# Variants of a minibinder against an Actinomycetota cupin domain-containing protein

The target is a cupin domain-containing protein from Actinomycetota.

Target sequence: MSDDNIWTDEWDEGEDWSGGGGNAKRLPYAERLGATVYELGPGNFVPYHFHHASEEMLVVLDGEMTMKTEDGERHVRHGEVVIFPVGPVGAHGFRIEGDGRCRYLMASSWQTPEVAEYPELGQITAQAPTGSQTGDRLWLIYDVPKQDDG

Starting binder sequence: MYRSNDPRLRVEYEKKGGSKNYLEAYVVDEDGSTTLYILFYLDDTVLLIIIFIDKKGNIYVYFYTFPRERR

Structure prediction before any mutation:
């Protein structure tokens, strides 16, 4: 059972479709703004991806992790803030090195419907609420057709 | 509770006591490009996503929202 606190260890229950693992706590989303607290530990990652509708802001709360963007990989540590625009320029992924941990907030301009691309997985996701704007969400995962130049 | 027969589709549901309402259509053109149409039905709104994948693999996404017809 989770709470609306960035420092407690009350996490949402659920499976991660990507297999990256870690913990997440979804703070109450409003119509055009939302945020989720994440904690990644050893072996956890977030696949490289970007959004078509929502802008995102990373705030590293504690620890550090490796962040991948179009410019390559670098470490991000507590106190750093990064903005991810829509489109490939805002693509990002995260991973934990060794025995490290990172707790961070990801804020979102929350647009619905939304599409994300995962170029390294060859996948697209589409999502929208299944009823009310703030209710349960439907996730659809598509494999991108392979192109003939490969 | 709608399902697609497209083998490239994997659907992940977050079930919190509600049913899921969506429709999709999948079109492949003669040049190998693909268009996906996804409609989500909310209480008073329809959300449409169009995803066009050209033959080179470039992906274009379009979002539309319109009121739901009554009756």
């Amino acid at each position: 059972m989770s709470d609306d606190n960035i420092w407690t260890d009350e996490w949402d229950e659920g499976e991660d479709w990507s297999g990256g693992g870690g913990n997440a706590k979804r703070l109450p989303y409003a119509e055009r703004l939302g945020a989720t607290v994440y904690e990644l530990g050893p072996g956890n990652f977030v696949p490289y991806h970007f959004h078509h509708a929502s802008e995102e802001m990373l705030v590293v709360l504690d620890g550090e992790m490796t962040m991948k963007t179009e410019d390559g990989e670098r470490h991000v540590r507590h106190g750093e803030v990064v903005i991810f625009p829509v489109g490939p320029v805002g693509a990002h992924g995260f991973r934990i090195e060794g025995d490290g941990r990172c707790r961070y907030l990801m804020a979102s301009s929350w647009q619905t419907p939304e599409v994300a691309e995962y170029p390294e997985l060859g996948q697209i996701t589409a999502q929208a609420p299944t009823g009310s704007q703030t209710g349960d969400r439907l996730w659809l995962i598509y494999d991108v057709p392979k192109q003939d130049d490969g | 509770m709608y399902r697609s027969n497209d083998p490239r589709l994997r659907v992940e549901y977050e079930k919190k006591g509600g049913s899921k309402n969506y429709l999709e259509a999948y079109v492949v053109d003669e040049d190998g490009s693909t268009t996906l149409y996804i409609l989500f039905y909310l209480d008073d709104t329809v959300l449409l996503i169009i995803i066009f994948i050209d033959k080179k693999g470039n992906i274009y996404v379009y979002f539309y929202t319109f009121p739901r017809e009554r009756r």

All structures and binding effects are computed predictions, not measurements.

## 1. Positions 10 and 36

The starting binder, the initial baseline, takes two replacements: arginine 10 to glutamate and leucine 36 to arginine. Arg10, in strand 1, forms a backbone hydrogen bond with target Ile141, and Leu36, in strand 3, rests against target Tyr142. Carrying both, the binder is predicted to bind worse than the baseline. The mutant cannot be placed reliably, but a charge may suit the hydrophobic contact at position 36 poorly.

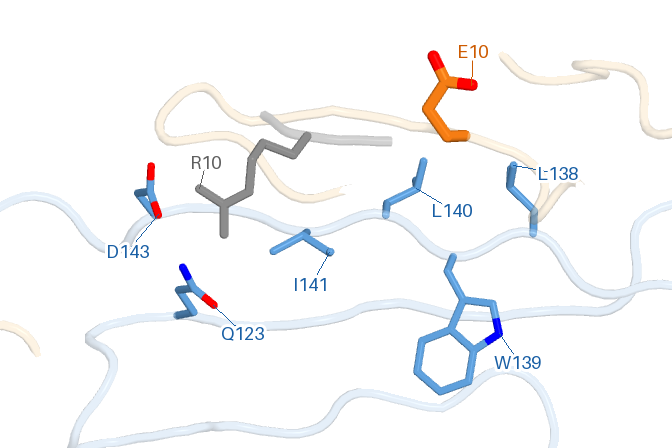
Arginine 10 to glutamate, overlaid on the baseline pose near target Ile141 and Asp143, with the old side chain gray, the new one orange and target residues blue. Here and below, any dashes link polar atoms that lie close in one sampled model; only those that persist from model to model count as bonds in the text.

## 2. Positions 9 and 54

This mutant changes binder leucine 9 to threonine and aspartate 54 to glutamine. Leu9, in strand 1, touches target Tyr142, whereas Asp54, in strand 4, has no consistent target partner. The mutant is expected to lose much affinity and is dropped. Its binding geometry is uncertain, though polar threonine may cover the aromatic ring less well.

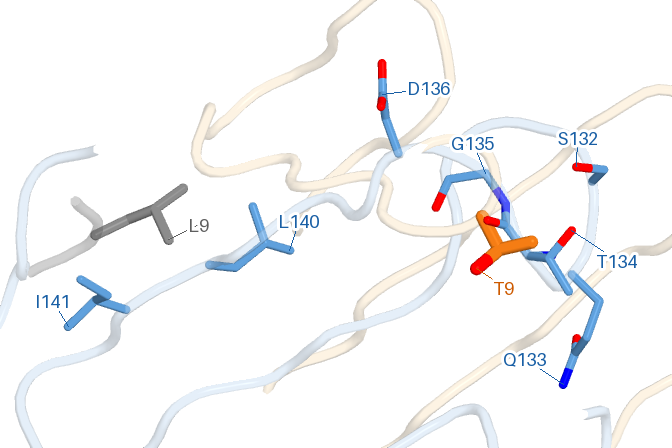
Leucine 9 to threonine, overlaid on the baseline pose, with target Asp136, Leu140 and Ile141.

## 3. Positions 9 and 36

Leucine 9 to proline and leucine 36 to serine alter two binder contacts with target Tyr142. If both are introduced, predicted binding weakens sharply. No dependable pose emerges. Proline may disrupt strand 1, and serine offers little hydrophobic surface.

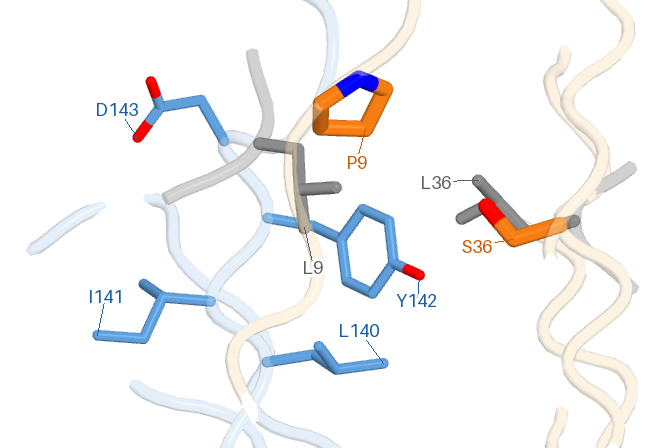
Leucine 9 to proline and leucine 36 to serine, overlaid on the baseline pose near target Leu140 to Asp143.

## 4. Positions 9 and 36

The same binder pair beside target Tyr142 now changes differently: leucine 9 to valine and leucine 36 to proline. The result is a large predicted affinity loss. The new contacts are unresolved. Valine suits strands but has less reach, and proline may distort strand 3.

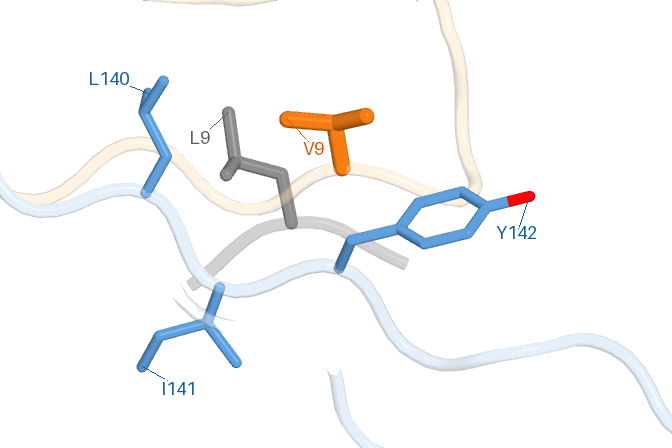
Leucine 9 to valine, with target Leu140, Ile141 and Tyr142.

## 5. Position 13

Tyrosine 13 to glutamate replaces a ring in binder strand 1 that lies against target Leu138. It is likely neutral for predicted binding, and the baseline stays. Glu13 keeps no regular target contact, and the binder shifts position, which may offset the lost packing.

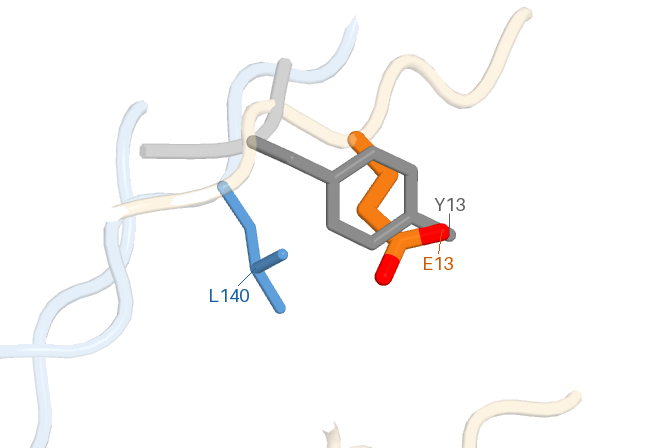
Tyrosine 13 to glutamate, with the old binder overlaid on the new pose near target Leu140.

## 6. Positions 10 and 43

Binder arginine 10 to lysine accompanies aspartate 43 to asparagine. Arg10 pairs with the backbone of target Ile141, while loop residue Asp43 lacks a stable target contact. Computed affinity declines from the baseline. Neither new residue engages the target steadily, the pose moves, and binder Ile38 leaves target Leu140. Disturbed strand pairing may be responsible.

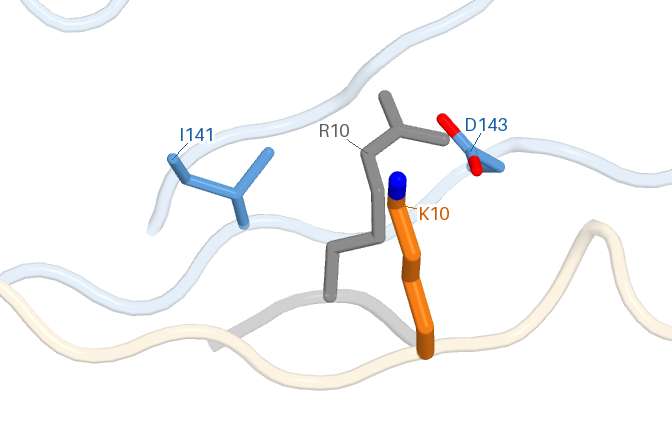
Arginine 10 to lysine, with the old binder overlaid on the new pose near target Ile141 and Asp143.

## 7. Position 49

Isoleucine 49 to valine shortens a side chain in binder strand 4 that touches target Pro113 and Val115. Carrying valine, the binder is predicted to bind better, and it becomes the baseline. Val49 retains only target Pro113, while binder Phe40 gains target Ala126. The smaller side chain may let neighboring residues settle closer.

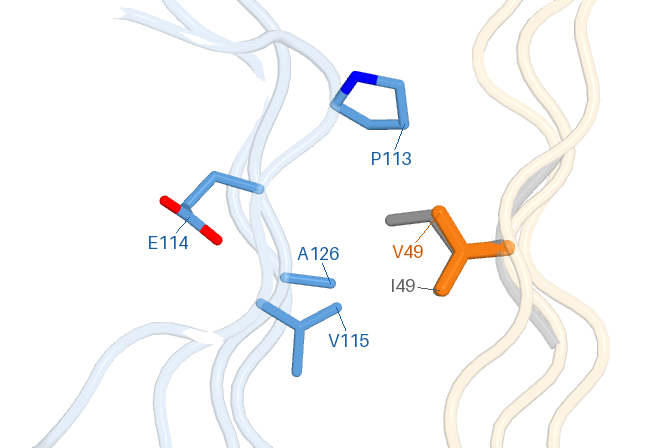
Isoleucine 49 to valine, with target Pro113, Val115 and Ala126.

## 8. Position 13

Tyrosine 13 to glutamate is applied to the Val49 binder, where Tyr13 still meets target Leu138. The mutant is expected to lose affinity and is set aside. Glu13 only grazes that leucine. Binder Asp43 gains target Gly131, but binder Ile59 loses target Ile124, suggesting poorer hydrophobic packing overall.

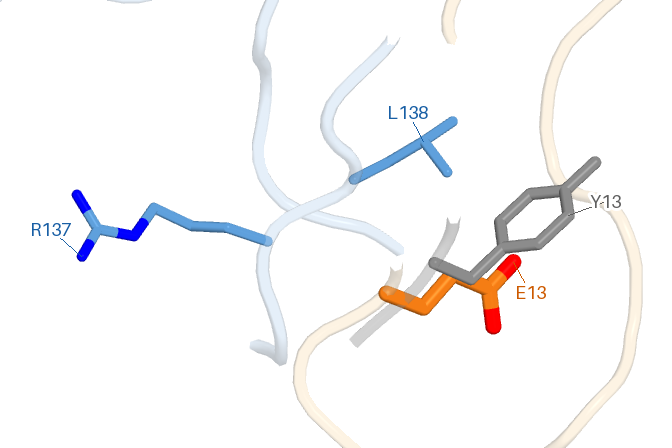
Tyrosine 13 to glutamate, with target Arg137 and Leu138.

## 9. Positions 12 and 53

This mutant combines binder glutamate 12 to phenylalanine with isoleucine 53 to valine. Glu12, in strand 1, pairs with the backbone of target Trp139, and Ile53, in strand 4, touches target Tyr142. If both are introduced, predicted binding improves, so both are carried forward.

Phe12 keeps the backbone bond and adds packing against target Trp139 and Ile141. Binder Leu23 also reaches that tryptophan, while Val53 merely brushes target Val144 and Gln147. Covering hydrophobic side chains with a ring plausibly helps, although neither replacement is tested alone.

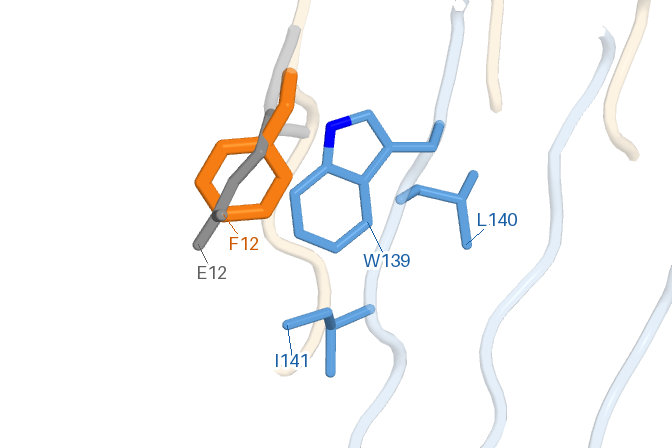
Glutamate 12 to phenylalanine, with target Trp139, Leu140 and Ile141.

## 10. Position 13

In the Phe12-containing binder, tyrosine 13 to glutamate again removes a ring from target Leu138. The replacement is predicted to be strongly detrimental relative to the baseline. Glu13 has no lasting target contact, and binder Phe12 loses its packing against target Trp139 and Ile141. New contacts from binder Tyr22 and Phe40 to target Leu140 apparently do not compensate.

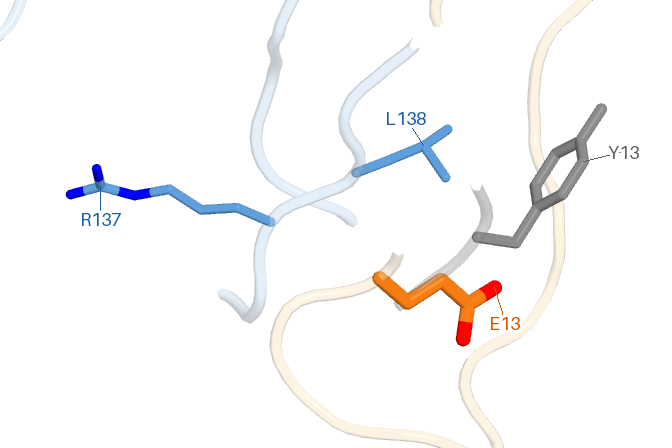
Tyrosine 13 to glutamate, with the old binder overlaid on the new pose near target Arg137 and Leu138.

## 11. Position 49

Valine 49 to leucine enlarges a binder side chain resting on target Pro113. This gives a large predicted affinity loss. The mutant has no trustworthy placement. With valine ahead of isoleucine and leucine, the site seems to prefer a compact, beta-branched residue.

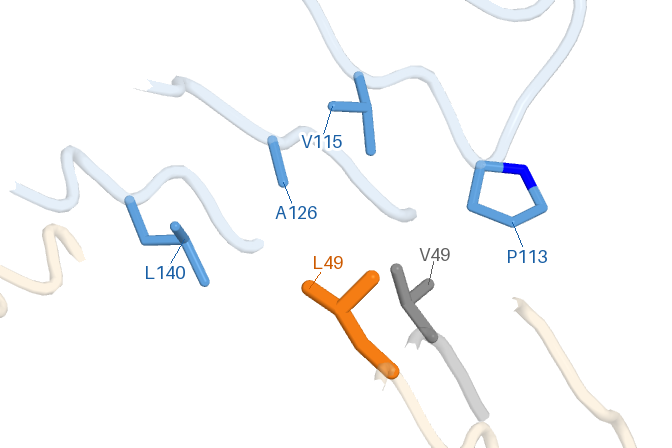
Valine 49 to leucine, with target Pro113, Val115, Ala126 and Leu140.

## 12. Positions 16 and 38

Binder lysine 16 to leucine is paired with isoleucine 38 to valine. Loop residue Lys16 touches target Asp136 and hydrogen-bonds to it through the backbone, while Ile38, in strand 3, meets target Leu140. Computed affinity shows no clear departure from the baseline, which is retained. Leu16 keeps the hydrogen bond and touches target Thr134 and Gly135, and Val38 still reaches target Leu140. The preserved interactions may explain the parity.

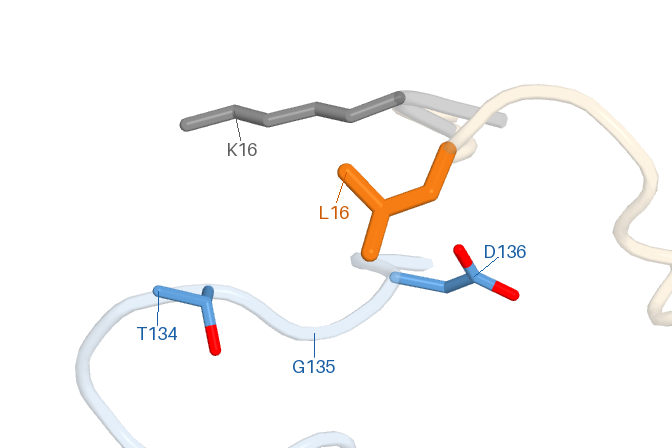
Lysine 16 to leucine, with target Thr134, Gly135 and Asp136.

## 13. Positions 25 and 38

Alanine 25 to tyrosine and isoleucine 38 to methionine both affect the binder surface facing target Leu140. Ala25, in strand 2, skims that residue, and Ile38 packs against it. Carrying both replacements, the binder is predicted to bind far worse. No reliable geometry is available, but the bulky ring and longer methionine may crowd the site.

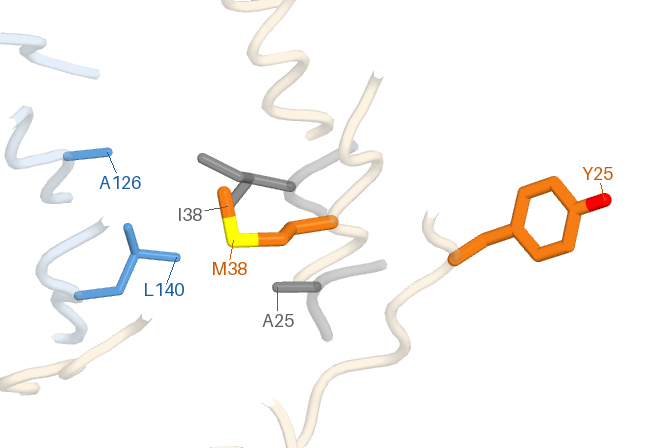
Alanine 25 to tyrosine and isoleucine 38 to methionine, overlaid on the baseline pose near target Ala126 and Leu140.

## 14. Positions 13 and 23

Binder tyrosine 13 to glutamate now comes with leucine 23 to isoleucine. Both old residues touch target Leu138, and Leu23, in strand 2, also meets target Trp139. The mutant is expected to gain affinity and becomes the baseline.

Glu13 packs against target Leu138, and Ile23 against target Trp139 and Leu140. Binder Lys15 gains target Asp136 and Leu138, and binder Ser19 hydrogen-bonds to that aspartate as binder Lys16 stops packing against it. Only Ile23 distinguishes this design from mutant 10, so its strand-favoring shape may seat the binder in a way that accommodates Glu13.

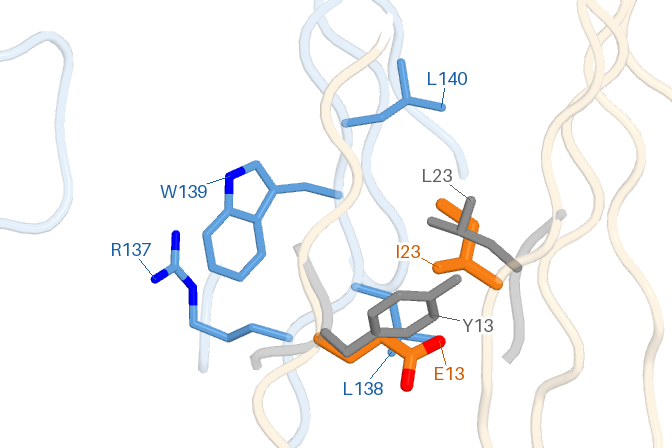
Tyrosine 13 to glutamate and leucine 23 to isoleucine, with target Arg137 to Leu140.

## 15. Positions 13 and 23

Glutamate 13 to glycine and isoleucine 23 to valine trim binder residues that together cover target Leu138, Trp139 and Leu140. If both are introduced, predicted binding weakens greatly. Neither new residue holds a target contact, and binder Glu14 loses its backbone bond and salt bridge to target Arg137. Glycine's flexibility and the reduced packing may loosen this end of the strand.

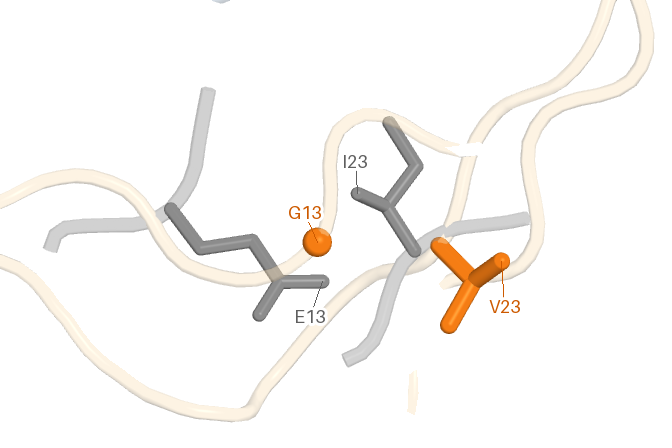
Glutamate 13 to glycine and isoleucine 23 to valine, with the old binder overlaid on the new pose.

## 16. Position 8

Arginine 8 to tyrosine changes a binder loop residue that touches target Tyr142, Asp143 and Pro145 and pairs with the aspartate's backbone. The outcome is a large predicted affinity loss. Tyr8 keeps these interactions except the packing against the aspartate. Binder Phe12 also loses target Ile141, and binder Glu14 loses its salt bridge to target Arg137. Removing a positive charge beside an acidic residue may unsettle the paired strand.

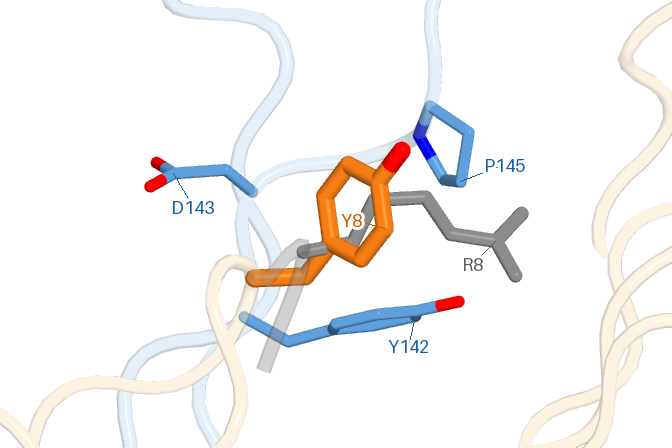
Arginine 8 to tyrosine, with target Tyr142, Asp143 and Pro145.

## The resulting design and the target's preferences

Mutant 14 is the best design overall and is predicted to bind far better than the start. It carries Phe12, Glu13, Ile23, Val49 and Val53.

Final binder sequence: MYRSNDPRLRVFEEKKGGSKNYIEAYVVDEDGSTTLYILFYLDDTVLLVIIFVDKKGNIYVYFYTFPRERR

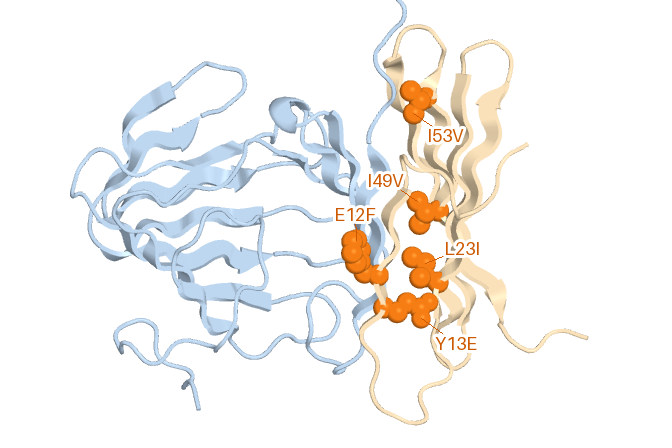
The final complex, with the target pale blue, the binder pale orange and side chains that differ from the start as orange spheres.

The predictions favor a binder that extends the target's sheet, pairing the backbones of binder positions 8, 10, 12 and 14 with target Asp143, Ile141, Trp139 and Arg137. Complementary charges flank this pairing, with binder Arg8 and Arg10 near target Asp143 and binder Glu14 near target Arg137. Between them sits aromatic binder Phe12, and the following binder loop hydrogen-bonds to target Asp136.

They also favor a closely fitted hydrophobic face: binder Leu9 and Leu36 on target Tyr142, binder Ile23 and Ile38 on target Leu140, and compact binder Val49 on target Pro113. Binder Phe40, Ile59, Val61 and Phe63 extend this face but are not varied. Binder Glu13 is favored only alongside Ile23.

The predictions disfavor leucine at binder position 49 and tyrosine at 8. On the evidence of paired replacements, they also argue against proline or glycine in the contacting strands, polar residues at 9 and 36, and added bulk facing target Leu140.